An arginine on a helix of Alba, a DNA/RNA-binding protein from Nitrososphaeria, stands out at this site: beside a patch of methionines, leucines and isoleucines, it hydrogen bonds to the backbone of a nanobody loop.

The target sequence is: MPKKNSNYNAPDDPEESKPEAPAQATPPAEKAPQEAKTERRFPPNHIYVGKKPIMSYAMSALIQLTQSEKIIIKARGMAISRAVDVAEIVTKRLGNNAFAVKDIRIDTELVGSGEESRNVSTIEIVVGKK

The starting nanobody is: QVQLQESGGGLVQAGGSLRLSCAASGRTSSIVSMGWFRQAPGKEREFVATVIRIVGITVYADFVKGRFTLSRDNAKNMVYLQMNSLKPEDTAVYYCGAIDINSDSISYDDADYWGQGTQVTVSS

Computed backbone of the complex, before any changes:
Amino acid sequence: MPKKNSNYNAPDDPEESKPEAPAQATPPAEKAPQEAKTERRFPPNHIYVGKKPIMSYAMSALIQLTQSEKIIIKARGMAISRAVDVAEIVTKRLGNNAFAVKDIRIDTELVGSGEESRNVSTIEIVVGKK
Amino acid sequence: QVQLQESGGGLVQAGGSLRLSCAASGRTSSIVSMGWFRQAPGKEREFVATVIRIVGITVYADFVKGRFTLSRDNAKNMVYLQMNSLKPEDTAVYYCGAIDINSDSISYDDADYWGQGTQVTVSS
Repeated sequence: MPKKNSNYNAPDDPEESKPEAPAQATPPAEKAPQEAKTERRFPPNHIYVGKKPIMSYAMSALIQLTQSEKIIIKARGMAISRAVDVAEIVTKRLGNNAFAVKDIRIDTELVGSGEESRNVSTIEIVVGKK
Repeated sequence: QVQLQESGGGLVQAGGSLRLSCAASGRTSSIVSMGWFRQAPGKEREFVATVIRIVGITVYADFVKGRFTLSRDNAKNMVYLQMNSLKPEDTAVYYCGAIDINSDSISYDDADYWGQGTQVTVSS
């Protein structure tokens, strides 16, 4: 039982963006989609905004924009305002006026399971070169 | 945890040039941007120029275009502001400012670390 690995040292943050530990990984094996995603945990060009400092997400966004024509900044629930902050830093403050918001999509996502599921607001902010 | 030290200020005639330097020391690996701000007497501090270290993007305030050039020496943790064609309106205390990767600030004229400032005076 490796009791001193992930919770004290900051790993490369693969679990910060996903909802829960893979303790339930075996039961939700839908079989078809997991083989297509074994190489990548997240789509390229997507920034999932969570609890890390806003500036760290902004730096990731700027790096991705050197490699892609556009990126999508995504968040749900209470992280939505933070996603807006990241987009504003990239387009107004640190991107040398080279980037703009191209699209904003809002929606609702059902989270949870069984009788305790609930709707949560979502945002996707598309940022690209001007 | 990060210290910034400016140098290179002074008195210069209008049309002249100065080169400001800023050295960062301490825990500099967390710095994502270093740049320059200025504050003239009776005015609020205003952004001049910054460079984003990991991607090399340089940002200039509109009033600077064509007259000031920001450059850097990453090995020495230095940034430089070459100021040409100076005008009396450029008279101010110039501050080096740096942004930490742990910042949550979105303010345009904000930084996490500041130097003590260096006076630039441009005489007519």

The structures are predictions, and every binding outcome is computed from their interfaces, not measured. Numbering runs sequentially along each chain, without an antibody scheme.

That arginine is the target's R93, and the loop is CDR3, which also reaches target residues I54, M55 and I89. CDR2 covers the target's M59, L62, I63 and L94, while CDR1 contributes V32. Each step makes a pair of mutations in the reference, the best nanobody so far, and is compared with it.

Changing I to V at position 52 and S to D at position 107 is predicted to be advantageous. The smaller valine in CDR2 still rests on the target's M59 and L94, and residue 107 in CDR3 keeps its backbone hydrogen bond to R93. The pose shifts, and an acid near that arginine may help, but the unchanged contacts leave the cause open. This becomes the reference.

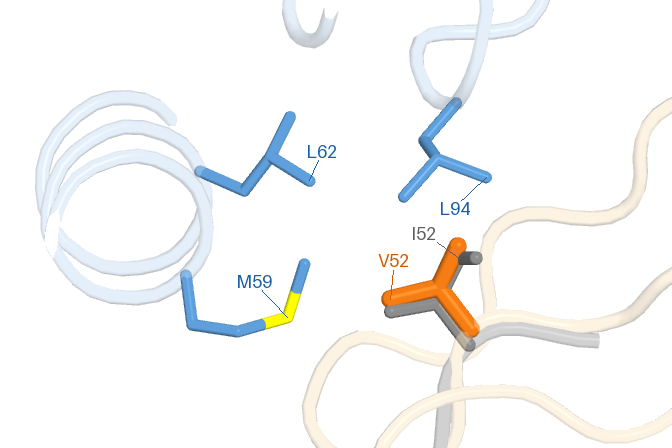
I to V at position 52 beside target M59, L62 and L94, with the old side chain gray, the new one orange and the target's residues blue. Throughout, dashed lines are the polar contacts of just the one model drawn; the discussion ignores those that don't recur across predictions.

With D to V at position 104 and S to Q at position 105, predicted affinity decreases sharply. D104 lies against the target's I54 and hydrogen bonds to its backbone, whereas valine cannot make that bond and only grazes the residue. Q105 keeps the backbone link to R93, but the pose moves and the binder's S103 loses its backbone bond to target M55. Losing the aspartate may loosen this stretch of CDR3.

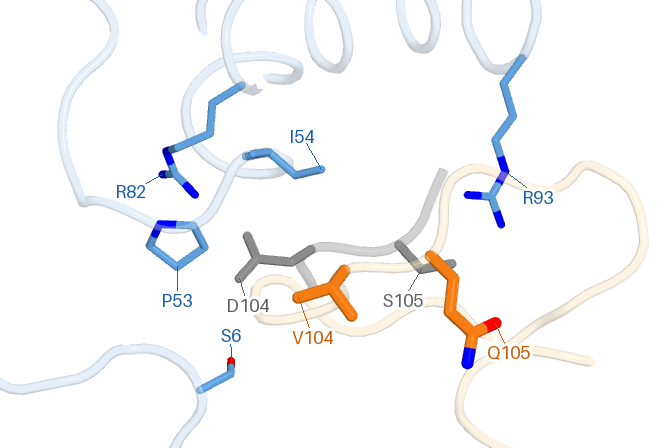
D to V at position 104 and S to Q at position 105, near target I54, R82 and R93.

S to M at position 103, together with D to T at position 104, is computed to be strongly unfavorable. No reliable pose emerges. The original residues hold the backbone of the target's I54 and M55, and a bulky methionine next to a neutral threonine may fit that spot poorly.

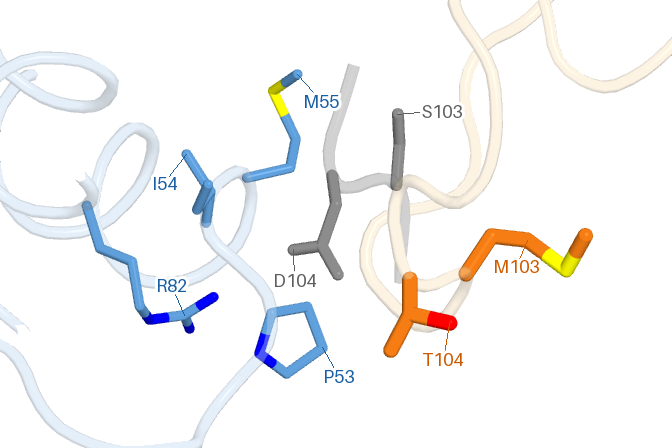
S to M at position 103 and D to T at position 104, laid onto the reference pose near target I54 and M55.

The pairing of I to Y at position 57 and I to Q at position 106 is predicted to be very damaging. Again the complex cannot be placed with confidence. In the reference, I57 meets the target's G95, N96 and F99, and I106 sits against D85 and I89. Extra bulk at the first site or polarity at the second could be responsible.

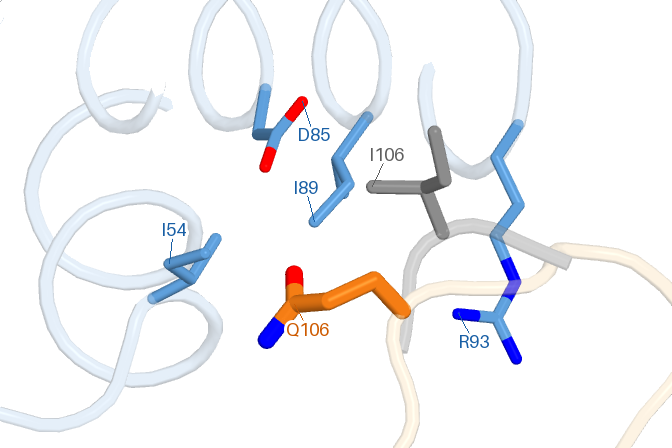
I to Q at position 106, laid onto the reference pose near target D85, I89 and R93.

After T to I at position 58 and Y to R at position 108, predicted affinity increases. Residue 58 bonds to the target's N96 through its backbone either way. R108 keeps the hydrogen bond to the backbone of target K92 but gives up the tyrosine's packing on K92 and R93. In the shifted pose the binder's V52 also reaches L62, which may contribute. Both mutations are carried forward.

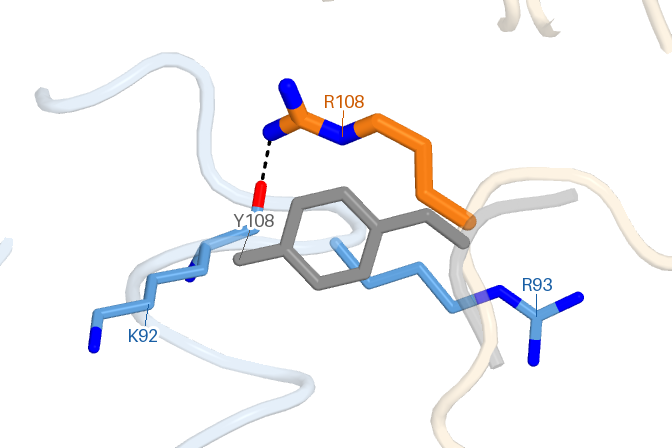
Y to R at position 108 beside target K92 and R93, with the old binder laid onto the new pose.

I to A at position 54 with G to D at position 56 is computed to be favorable. Alanine still contacts the target's I63, so a large side chain seems unnecessary here, and neither G56 nor D56 touches the target consistently. As the pose adjusts, the binder's I101 gains target M59, while V52 leaves L62 and I99 leaves R93. These exchanges do not clearly explain the gain. The pair joins the reference.

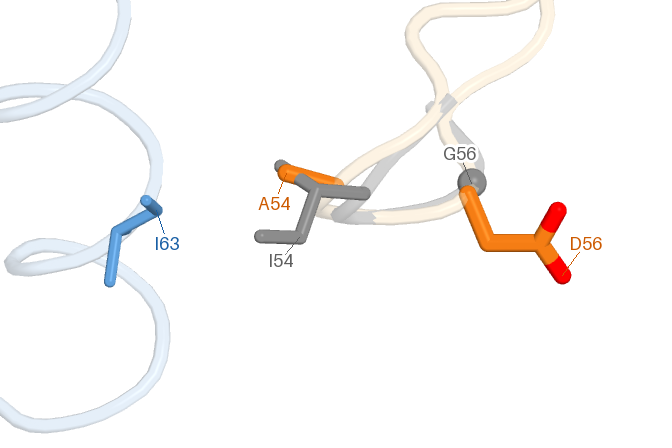
I to A at position 54 and G to D at position 56, near target I63.

Mutating V to H at position 32 and D to T at position 107 is predicted to be highly damaging. Histidine touches the same target methionines as valine, M55 and M59, and T107 retains the backbone bond to R93. The contacts reveal little, though a polar ring may suit the methionines poorly, and the negative charge near the arginine is gone. The reference stands.

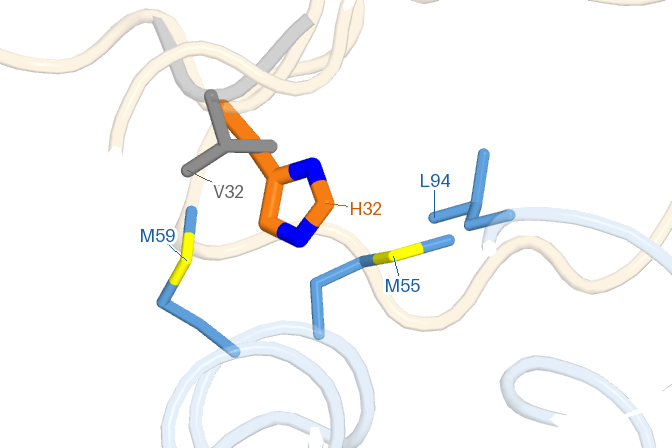
V to H at position 32, with target M55, M59 and L94.

For A to Y at position 54 and I to Y at position 99, predicted affinity decreases steeply. Y54 stays on the target's I63, but Y99 contacts L94 in place of M55. Elsewhere in CDR3, S103 stops packing against M55, I106 leaves I89, and D107 loses its bond to R93. The added aromatic bulk may push the loop out of place.

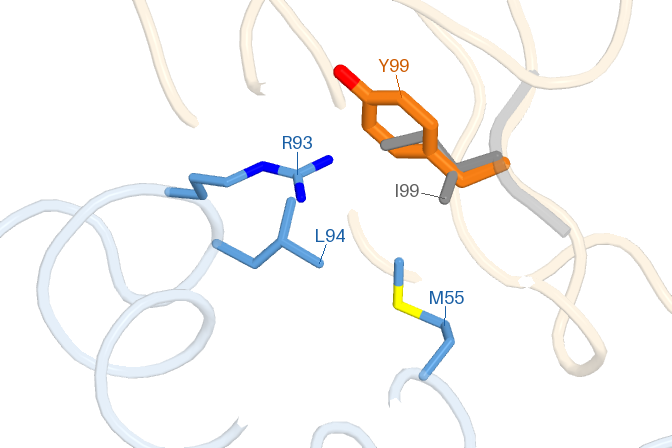
I to Y at position 99 near target M55, R93 and L94, with the old binder laid onto the new pose.

V to I at position 52 plus I to P at position 106 is computed to be very unfavorable. The model finds no dependable pose. Isoleucine at 52 already contacts the target's M59 and L94 in the starting design, so proline is the likelier problem: it constrains the CDR3 backbone and replaces the side chain that covers target D85 and I89.

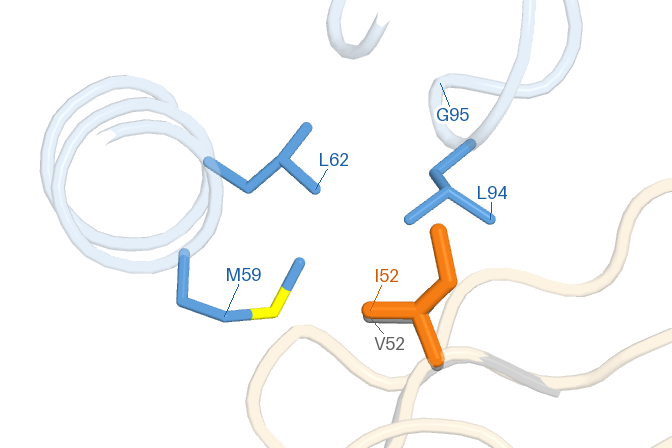
V to I at position 52, laid onto the reference pose near target M59, L62 and L94.

T to N at position 50 and V to P at position 55 are predicted to be severely damaging together. Residue 50 only brushes the target's L94 in either form, and proline keeps valine's contacts with L62, I63 and T66. However, the binder's A54 comes off I63 and I58 loses its bond to N96, suggesting that CDR2 is reshaped.

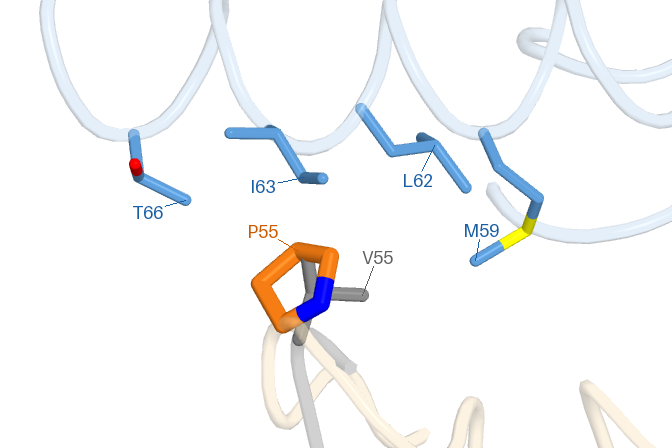
V to P at position 55, with target L62, I63 and T66.

Predicted affinity decreases greatly with V to D at position 55 and I to V at position 106. The pose is too uncertain to read. Aspartate would put a charge against the target's greasy L62 and I63, and valine would have less reach toward I89, so either could be costly.

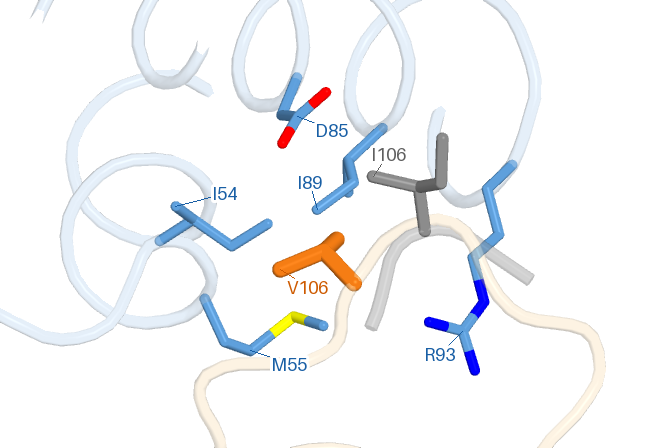
I to V at position 106, laid onto the reference pose near target D85 and I89.

Combining I to P at position 106 with R to Y at position 108 is computed to be strongly unfavorable. The pose changes: P106 leaves the target's D85 and I89 and just skims S60, while Y108 lands on S56 and M59, without the bond to K92. Since earlier references accommodate Y108, suspicion again falls on proline.

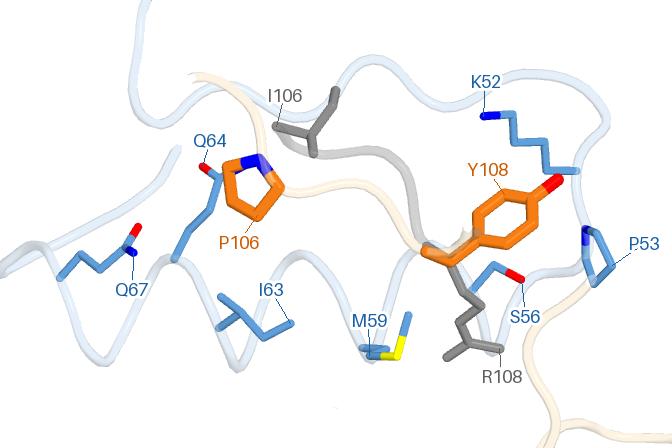
I to P at position 106 and R to Y at position 108 near target S56 and M59, with the old binder laid onto the new pose.

V to I at position 32 and I to E at position 58 are predicted to be tolerated, with essentially no change. I32 remains a hydrophobic partner for the target's M55 and M59. E58 keeps the bond to N96, which needs only its backbone. With no clear gain, neither mutation is kept.

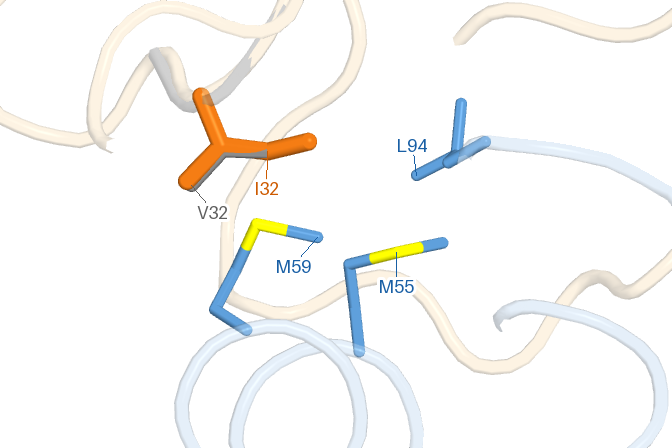
V to I at position 32, with target M55, M59 and L94.

With V to I at position 52 and I to R at position 57, predicted affinity decreases. I52 adds target L62 to its contacts, while R57 keeps F99 but loses G95. The binder's R108 also trades its bond to K92 for contact with R93. A long, charged side chain may fit the G95 loop less well, though the pairing leaves that uncertain.

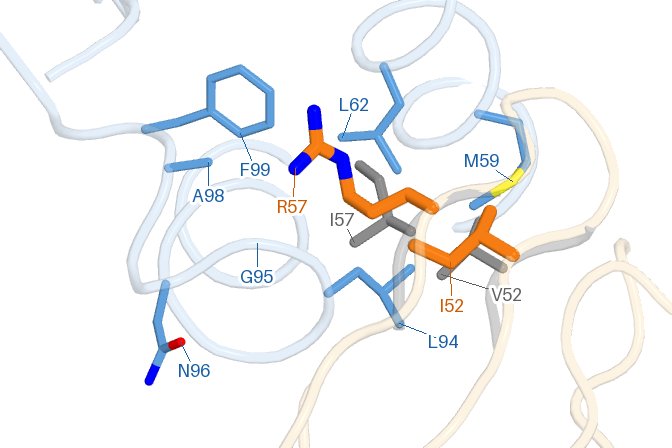
V to I at position 52 and I to R at position 57, near target M59, L62, G95 and F99.

D to R at position 104 alongside D to Q at position 107 is predicted to be very damaging. R104 gives up the hold on the target's I54 and brings a positive charge close to target R82, where repulsion is plausible. Q107 keeps its backbone bond to R93 but is neutral. In CDR2, A54 loses I63 and V55 loses L62.

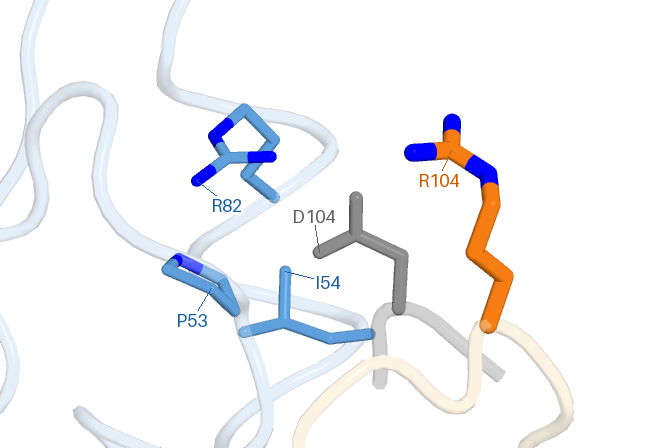
D to R at position 104, with target P53, I54 and R82.

I to Q at position 58 and I to K at position 106 are computed to be highly unfavorable. Lysine keeps contact with the target's D85 and I89 and even forms a salt bridge with D85. Meanwhile Q58 loses the bond to N96, and the binder's I57 slips off G95. The salt bridge apparently cannot offset a looser CDR2, the cost of a charge beside I89, or both.

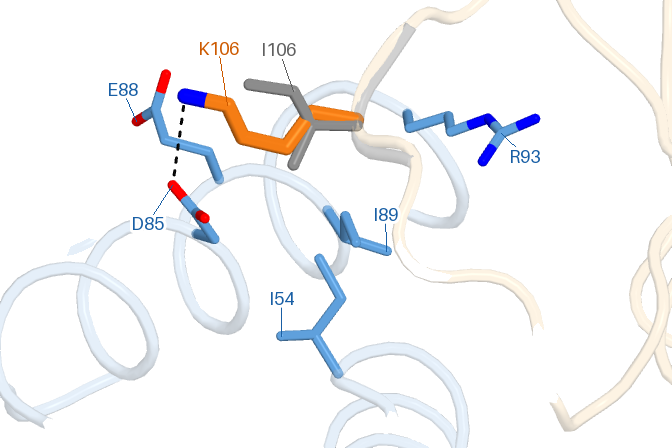
I to K at position 106, with target D85, I89 and R93.

V to L at position 55 with S to T at position 103 is predicted to be damaging. T103 preserves serine's contacts with the target's M55. Leucine keeps L62 and I63 but misses T66, while the binder's A54 loses I63 and I101 loses M59. Valine's compact shape may simply fit this helix better.

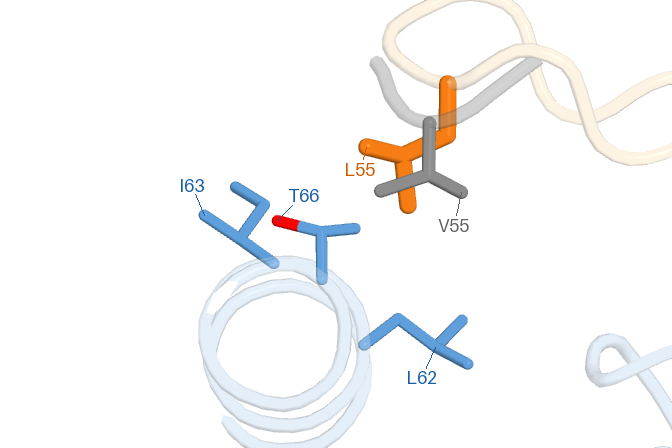
V to L at position 55, with target L62, I63 and T66.

The best design overall is therefore the reference from step six, with predicted affinity far above the start and a confidently modelled interface. It carries V52, A54, D56, I58, D107 and R108, which arrive in pairs and cannot be credited individually.

Its sequence is: QVQLQESGGGLVQAGGSLRLSCAASGRTSSIVSMGWFRQAPGKEREFVATVVRAVDIIVYADFVKGRFTLSRDNAKNMVYLQMNSLKPEDTAVYYCGAIDINSDSIDRDDADYWGQGTQVTVSS

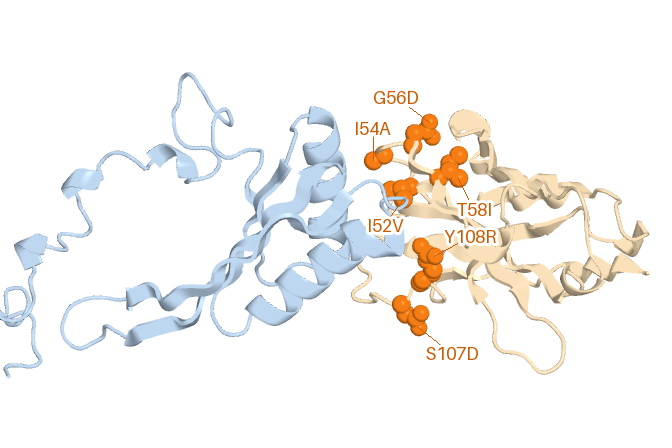
The whole final complex, with the target pale blue, the binder pale orange and the side chains that differ from the start as orange spheres.

Against this target, the predictions favor compact hydrophobic side chains on the helices: valine or isoleucine at binder position 32 for M55 and M59, valine at 52 for M59 and L94, and valine at 55 for L62, I63 and T66. Alanine suffices at 54. They also favor keeping isoleucine at 57 by the target's G95 and F99, at 99 on M55, and at 106 on D85 and I89.

Around that core, the favored designs keep a small S103 and an acidic D104 at the backbone of the target's M55 and I54. They present CDR3 backbone to R93, with aspartate at 107, and retain the bonds from 58 to N96 and from 108 to K92. Every pair that replaces D104, I106 or V55 is predicted to bind less well. With the caution that no mutation is tested alone, the predictions argue against proline at 55 or 106, bulky rings at 32 or 99, charges on the hydrophobic patch, and a positive charge facing the target's R82.